The residue to watch on this surface is a glutamate. It sits on a target helix with a leucine and a methionine about one turn before it, so a negative charge and a greasy patch share one face. The target is a regulatory helix-turn-helix protein of the LysR family, from Thermoactinomycetaceae, and proteins of this family typically bind DNA. The binder is a nanobody, a single antibody domain that reaches its target mostly through three loops, CDR1, CDR2 and CDR3. Every structure here is a model, and whether a change helps or hurts binding is a computed prediction that no experiment has checked.

The target sequence: MEIYQLRYFLTIVKCKNFTKAAKQLHITQPALSKQMKCLEEEMRQKLLLRTRKGVQLTPEGKLLKKHAETILMEVEKVNQYIKKESV

The starting nanobody: QVQLVESGGGLVQPGGSLRLSCAASGSIDSFDFTGWYRQAPGEQRESVASMLNDDNIYYADSVKGRFTISRDNAKNTVALQMNSLKPEDTAVYYCHAREYTYISSEPYWGQGTQVTVSS

Structure prediction before any mutation:
Amino acid sequence: MEIYQLRYFLTIVKCKNFTKAAKQLHITQPALSKQMKCLEEEMRQKLLLRTRKGVQLTPEGKLLKKHAETILMEVEKVNQYIKKESV
Amino acid sequence: QVQLVESGGGLVQPGGSLRLSCAASGSIDSFDFTGWYRQAPGEQRESVASMLNDDNIYYADSVKGRFTISRDNAKNTVALQMNSLKPEDTAVYYCHAREYTYISSEPYWGQGTQVTVSS
Repeated sequence: MEIYQLRYFLTIVKCKNFTKAAKQLHITQPALSKQMKCLEEEMRQKLLLRTRKGVQLTPEGKLLKKHAETILMEVEKVNQYIKKESV
Repeated sequence: QVQLVESGGGLVQPGGSLRLSCAASGSIDSFDFTGWYRQAPGEQRESVASMLNDDNIYYADSVKGRFTISRDNAKNTVALQMNSLKPEDTAVYYCHAREYTYISSEPYWGQGTQVTVSS
């Protein structure tokens, strides 16, 4: 499970659409779809459902959304407090 | 290439307010985090506020309740509303943006805007 996969997942959740999310991420929709399939296979759970009204979260997907947001916040804190960044 | 340009700094009396704005040359929605750092003379740069989305925002303890970060996607800007300003808030304020790509997590920085809180 990689940080960029969590970013991809959260972007799909925000956009509610794989094509729109891929455009925002500057990757192809097939590449985004492949990464989400890899993530679901690793978790051994469905996280996303494609419906007539767009993309929806499974119960496991809702749980991942909460934790993914927390993980990204903590990663950003590490960059803010420990990693010295040039300007 | 992405460029960030800050505005809204200036001189204000203690207890006053300022609103900083940061304009981006690329789409601000492309970033995972947007935020503000500050650096006072002789001090290290410190994080002031950072925003993932409306529900996931970080504030430094020293500014909680006084400062509010927001995004304006229509104007492609990120803003910092600073209320109840104190002399200790005197610093150069820098806008920053970061995305966690497959290859890189390096941030973009603005050039900074001076905020001075003095009687």

Numbers simply count along each chain as shown. The glutamate is E76, and its greasy neighbours are L72 and M73. In the starting model, the binder's F33, in CDR1, packs against all three. From CDR3, R98 forms salt bridges with the target's E76 and E85, while Y100 hydrogen-bonds to E76 and N79. From CDR2, L52, N53 and N56 gather around the target's E69, further back on the same helix. This design is our first parent, and each step changes the parent of the moment.

We begin with N56V in CDR2 and T101I in CDR3. Predicted affinity decreases sharply, and the parent stays. In the parent, N56 hydrogen-bonds to the target's E69 and packs on E69 and M73, while T101 only grazes Y4 and R7. The double mutant has no pose we can trust, so its new contacts are unknown. One possible reason is that I101 puts a bulkier, greasier side chain where a small polar one sat.

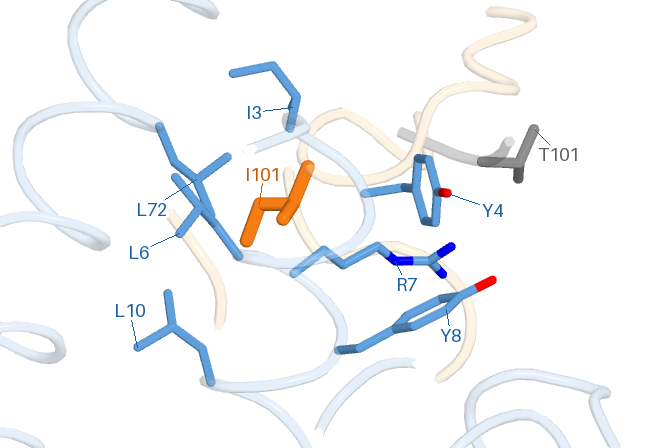
T101I in the binder, laid onto the parent's pose, with the old side chain in gray, the new one in orange and target residues including Y4, R7 and L10 in blue. These views use one predicted model apiece and draw its polar contacts as dashes; the text follows the consensus of the predictions, so the two can differ.

Next come L52I in CDR2 and Y100F in CDR3. This pair is expected to be a much weaker binder, so the parent is kept. L52 packs on the target's E69 and L72; Y100 packs on I3 and V75 and hydrogen-bonds to E76 and N79. No reliable pose comes back for the variant. Phenylalanine keeps the ring but lacks the hydroxyl, so it probably gives up those hydrogen bonds and adds no new surface in exchange.

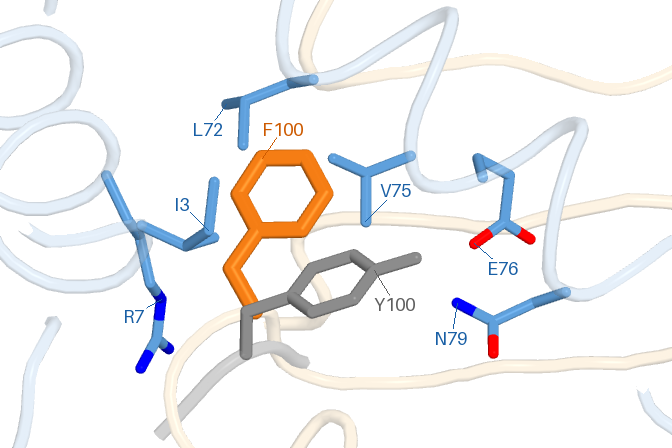
Y100F in the binder, laid onto the parent's pose, near the target's I3, V75, E76 and N79.

Staying in CDR2, we try L52V with I57L. The pair is predicted to be strongly deleterious, and we keep the parent. L52 has the same packing on the target's E69 and L72 as before, and I57 just brushes M73. Again the model cannot place the variant with confidence. Valine is shorter than leucine, so it may fill less of the space beside L72, though I57L could share the blame.

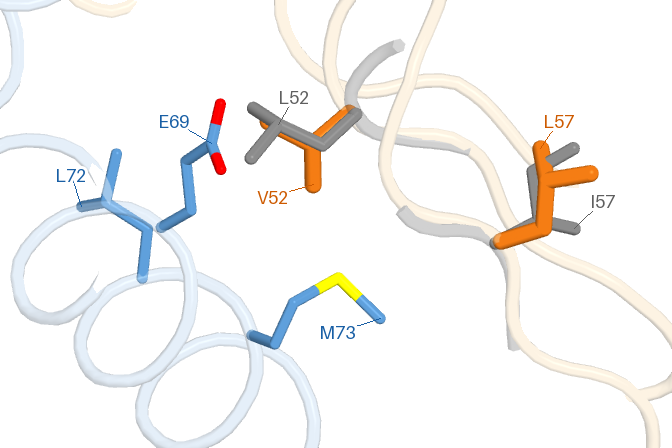
L52V and I57L in the binder, laid onto the parent's pose, near the target's E69, L72 and M73.

Now two CDR3 mutations, R98K and S105T. Predicted affinity decreases, though less drastically than in the steps so far, and the parent remains. R98 packs on the target's E76 and N79 and bridges to both E76 and E85; S105 has no lasting target contact. The variant's pose is too uncertain to read. Lysine keeps the positive charge but has a smaller charged group than arginine, which may serve two glutamates less well.

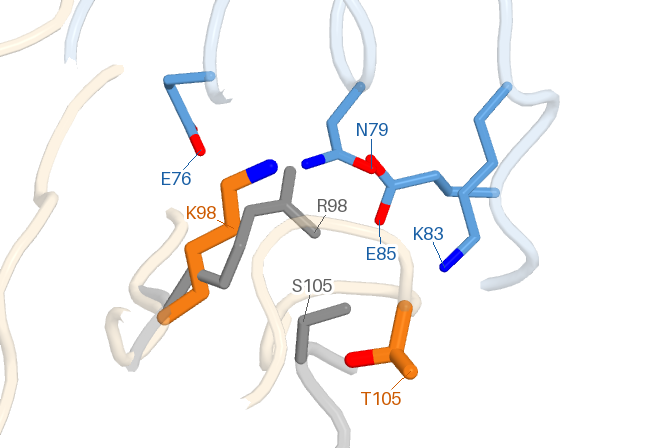
R98K and S105T in the binder, laid onto the parent's pose, near the target's E76, N79, K83 and E85.

Still in CDR3, the mutations are Y100W and I103R. Predicted affinity increases, and this design becomes the new parent. Y100 gives up its hydrogen bonds to the target's E76 and N79, and W100 packs on R7, L10 and L72 instead. R103, like I103, makes no steady contact. Around them the interface shifts: the binder's D32 now bridges to the target's K14, and the backbones of Y102 and L25 pair. The large, mostly nonpolar tryptophan plausibly suits those leucines, but the two mutations were never separated.

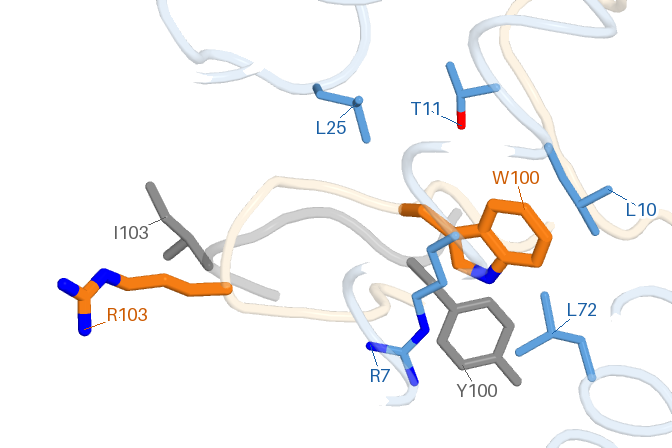
Y100W and I103R in the binder, with the old binder laid onto the new pose, near the target's R7, L10, L25 and L72.

On this new parent, we take N56T in CDR2 together with R98K in CDR3. The combination is expected to be a much weaker binder and is dropped. N56 touches the target's E69 and M73, and R98 still holds E76 and E85. What replaces those contacts is unclear, because the variant gives no dependable pose. The smaller charged group of lysine may again be part of the cost, but N56T came with it.

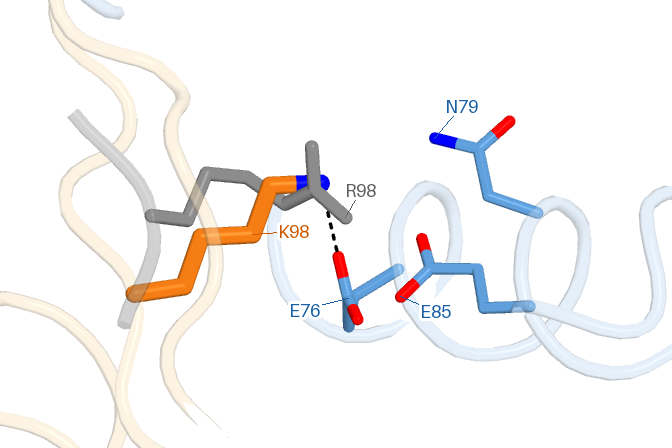
R98K in the binder, near the target's E76, N79 and E85.

In CDR1, the step pairs S30G with F33Y. Predicted affinity drops steeply, so the parent holds. S30 makes only marginal contact with the target's K14 and Q24. F33 is much more involved, packing on L72, M73 and E76. The variant cannot be placed reliably. Tyrosine adds a polar hydroxyl to a ring that sits against greasy side chains, and that may be unwelcome there.

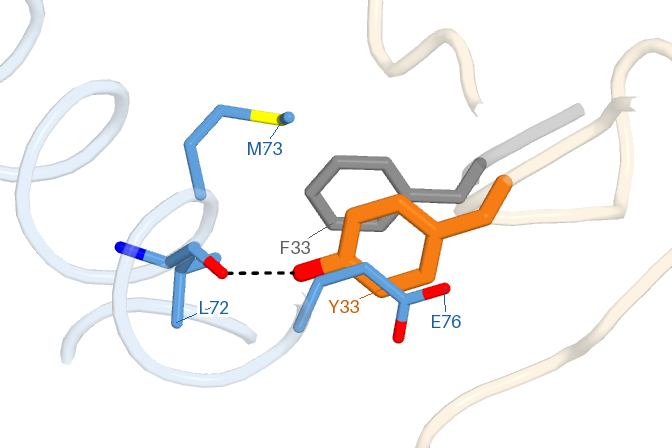
F33Y in the binder, near the target's L72, M73 and E76.

L52I and R98K come together next. The pair is predicted to be strongly deleterious, and the parent stays. This time there is a pose to read. I52 reaches the target's E69, L72 and M73, where L52 packed on E69 alone. K98 keeps both salt bridges but loses its packing on N79. Elsewhere, the binder's F33 lets go of L72 and S47 loses its hydrogen bond to Q80. Those losses may matter, yet the contacts alone do not account for so large a drop.

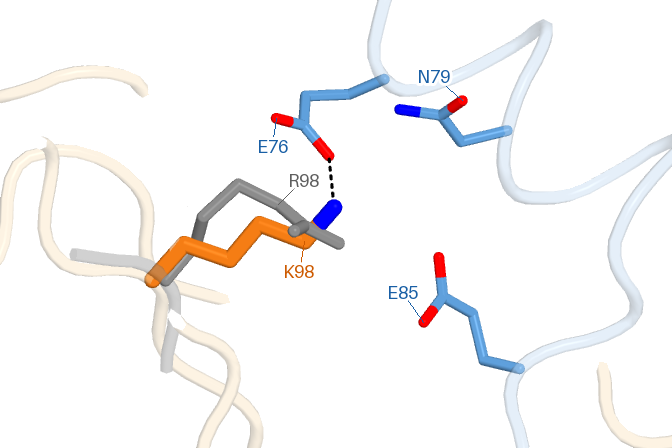
R98K in the binder, near the target's E76, N79 and E85, from the step that also carries L52I.

With N53S in CDR2 and R98K in CDR3, predicted affinity decreases, by a more moderate margin, and the parent is retained. S53 keeps the hydrogen bond to the target's E69. K98 again keeps its bridges to E76 and E85 and again loses N79. The binder's P107 also stops packing on E85. Arginine's broader head probably covers this spot better than lysine's, although N53S is never tested without it.

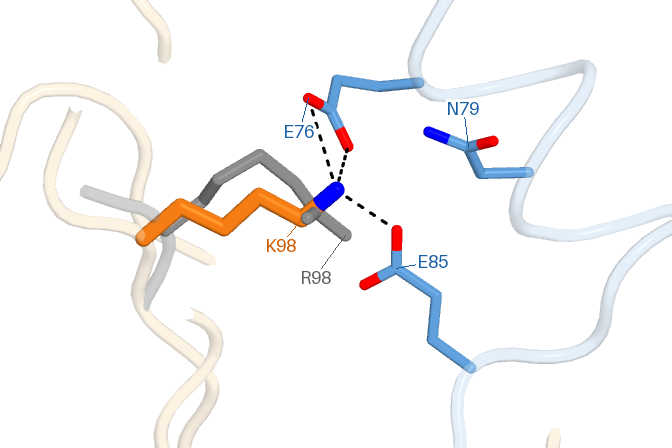
R98K in the binder, near the target's E76, N79 and E85, from the step that also carries N53S.

Back in CDR3, the mutations are T101I and S105E. They are expected to make a much weaker binder, and we go back to the parent. T101 now packs on the target's H26, while S105 barely meets R7. On paper, a negative E105 near the positive R7 looks attractive, but no trustworthy pose shows whether they meet. The added bulk of I101 beside H26 is one possible problem.

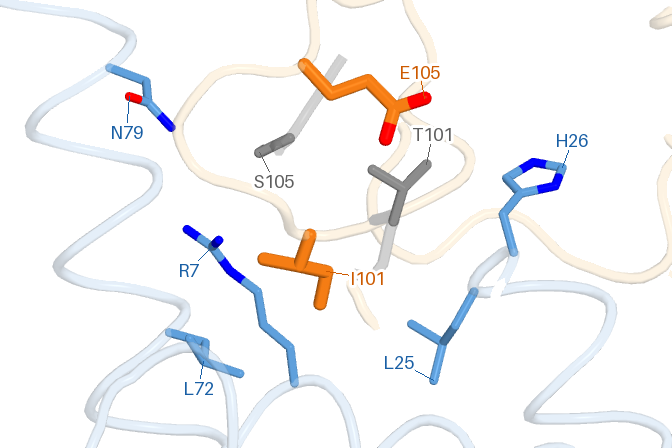
T101I and S105E in the binder, laid onto the parent's pose, near the target's R7, L25 and H26.

Then S30V in CDR1 and Y102G in CDR3. Predicted affinity increases, and we have a new parent. Y102 was packing its ring on the target's Y8, H26 and I27, and G102 loses all of that. What survives are the backbone hydrogen bonds to Y8 and L25. Next door, the binder's R103 now packs on and hydrogen-bonds to the target's Y4, and the backbone of V30 bonds to Q24. Perhaps the smaller residue leaves R103 room to settle, but S30V may contribute too.

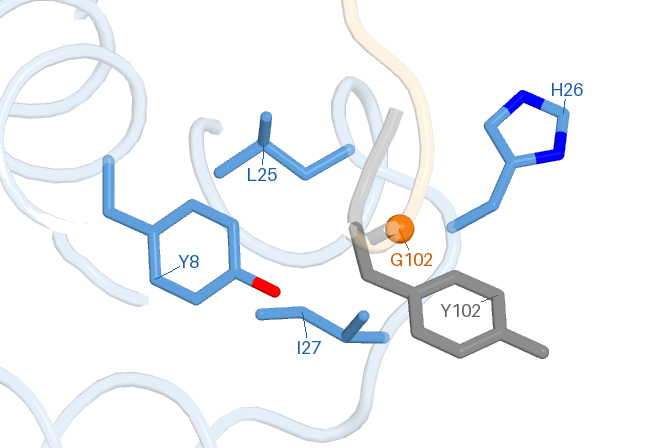
Y102G in the binder, near the target's Y8, L25, H26 and I27.

CDR2 takes two mutations, L52H and N56R. Predicted affinity falls heavily, and the parent is unchanged. L52 packs on the target's E69, and N56 hydrogen-bonds to it. A positive R56 might look like a natural partner for that glutamate, yet the model finds no secure pose. Histidine is more polar than leucine, so H52 may fit poorly beside the greasy L72.

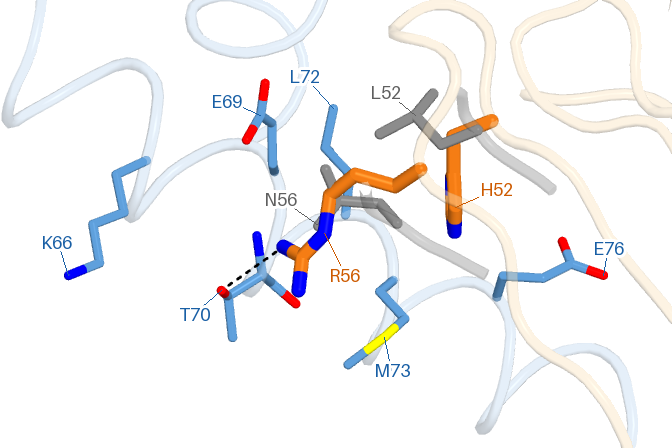
L52H and N56R in the binder, near the target's E69, L72, M73 and E76.

The next pair is N56T in CDR2 and P107S in CDR3. It is predicted to be strongly deleterious, leaving the parent in place. N56 contacts the target's E69 and M73, and P107 packs on E85. Without a usable pose for the variant, the contacts cannot tell us which mutation does the damage. Serine does offer less nonpolar surface than proline at that spot.

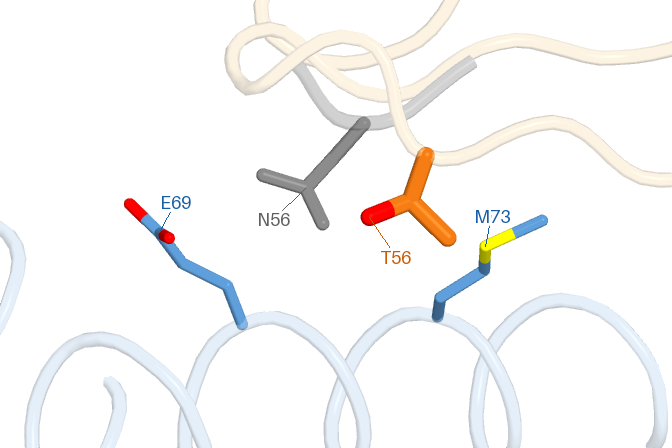
N56T in the binder, near the target's E69 and M73.

I57Y goes into CDR2 and T101M into CDR3. The double mutant is expected to be a far weaker binder, and the parent survives. I57 lightly touches the target's M73, and T101 packs on H26. Both replacements are larger than what they replace, so crowding is a reasonable guess, but the variant's pose is too doubtful to show it.

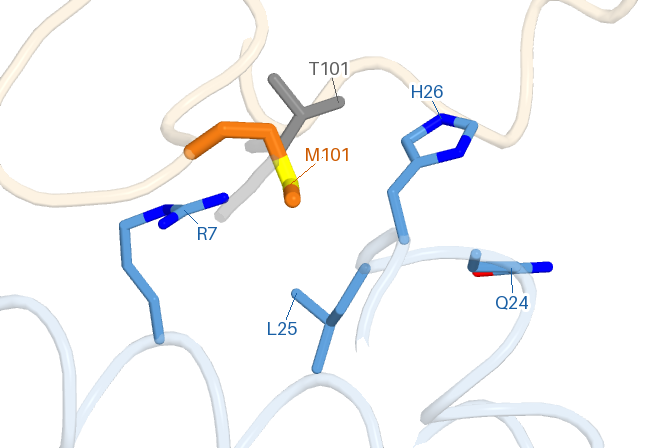
T101M in the binder, near the target's R7, Q24, L25 and H26.

F33Y returns in CDR1, now beside N56T in CDR2. Predicted affinity again decreases by a wide margin, and we keep the parent. F33 packs on the target's L72, M73 and E76, as it did at the start. No firm pose emerges. The added hydroxyl is again a plausible cost against L72 and M73, with N56T as the confounder.

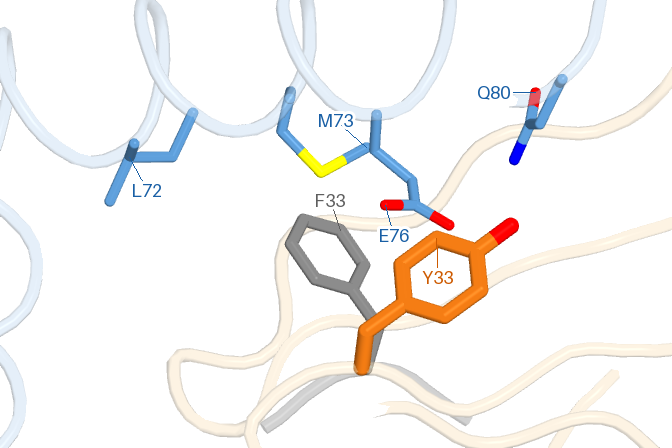
F33Y in the binder, laid onto the parent's pose, near the target's L72, M73, E76 and Q80.

Two neighbours in CDR3 change together, G102Y and R103L. The pair is predicted to be severely deleterious, and the parent stands. Y102 packs on the target's Y8 and I27, but the backbone bonds that G102 made to Y8 and L25 are gone. L103 makes no steady contact, whereas R103 held Y4 and also bonded to R7 through its backbone. Leucine has no polar group to replace arginine's side-chain bond, which probably hurts.

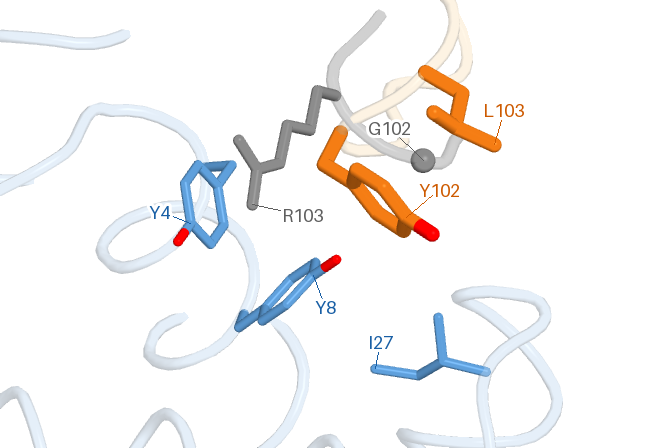
G102Y and R103L in the binder, with the old binder laid onto the new pose, near the target's Y4, Y8 and I27.

We turn to L52W in CDR2 with R103K in CDR3. Predicted affinity decreases greatly, so the parent is kept. W52 gains packing on the target's L72 and M73 while keeping E69. K103 still packs on Y4 but loses the hydrogen bonds to Y4 and R7, and the binder's Y58 loses its bond to Y81. Lysine's smaller polar group may be a poorer match for Y4, and more packing at 52 evidently does not rescue the prediction.

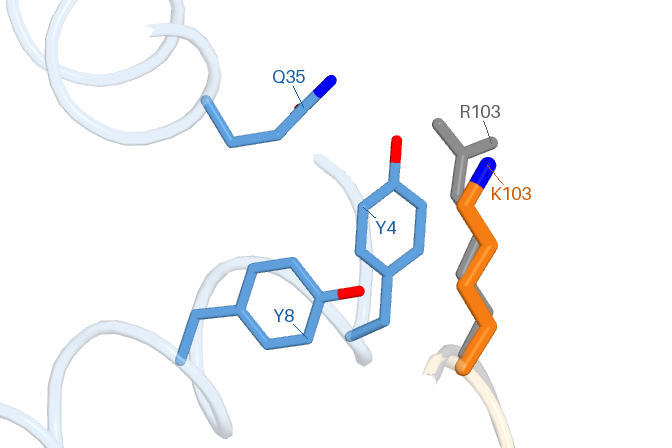
R103K in the binder, near the target's Y4, Y8 and Q35.

L52I and N56T now meet in CDR2. Predicted affinity increases, and the double mutant becomes the parent. I52 packs on the target's L10, E69 and L72, while T56 has no steady contact, having lost N56's hydrogen bond to E69. Nearby, the binder's Y37 gains a hydrogen bond to E76 and N53 packs on K14. The extra greasy contact with L10 and L72 likely helps, but only the pair has earned this result.

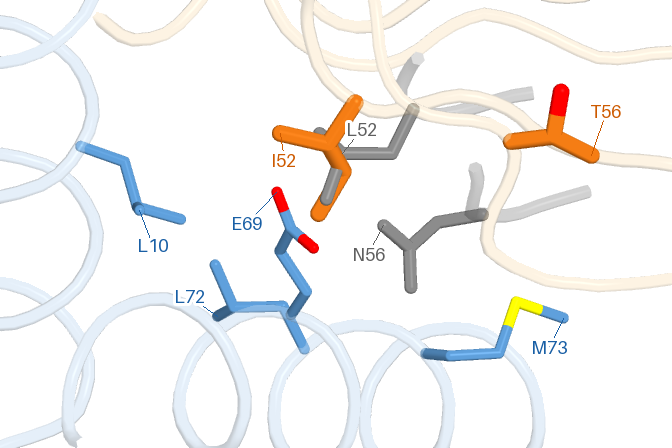
L52I and N56T in the binder, near the target's L10, E69, L72 and M73.

That parent is the best design overall, predicted to be a far stronger binder than the start. It carries S30V, L52I, N56T, Y100W, Y102G and I103R.

The best design: QVQLVESGGGLVQPGGSLRLSCAASGSIDVFDFTGWYRQAPGEQRESVASMINDDTIYYADSVKGRFTISRDNAKNTVALQMNSLKPEDTAVYYCHAREWTGRSSEPYWGQGTQVTVSS

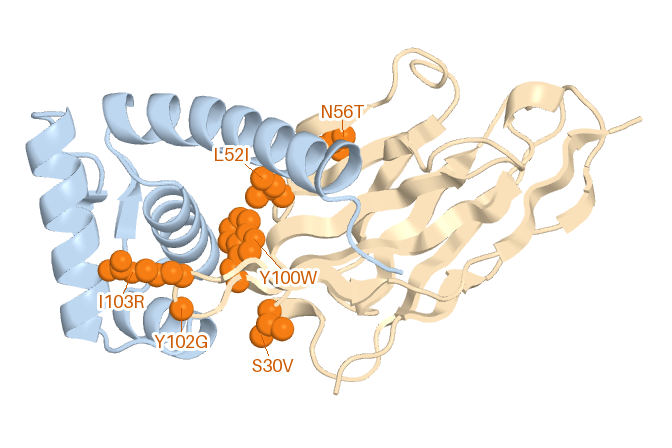
The whole final complex, with the target in pale blue, the binder in pale orange, and the side chains that differ from the start as orange spheres.

So what does this target want from a binder? Along the helix with E69, L72, M73 and E76, the predictions favor nonpolar side chains over the greasy stretch and a positive charge at the acidic end. At 33 that means phenylalanine; both steps with tyrosine did worse. At 98 it means arginine, since lysine was in the weaker design all four times, always with a partner.

At 100, a large aromatic looks best: tryptophan packs on R7, L10 and L72. At 52, isoleucine works in the best design alongside T56, yet it failed in two other pairings, so treat 52 and 56 as linked. Valine, histidine and tryptophan at 52 all came with losses. The N56 bond to E69 appears dispensable, at least when I52 is present.

Where CDR3 meets Y4, Y8 and L25, the predictions favor a small G102 that bonds through its backbone, followed by R103 reaching Y4. Leucine and lysine at 103 both appeared in weaker designs. Keep T101 modest in size, because isoleucine and methionine fared badly there, and be wary of changing I57 or P107. Most of these mutations traveled in pairs, so these are leanings, and testing them one at a time is the natural way to firm them up.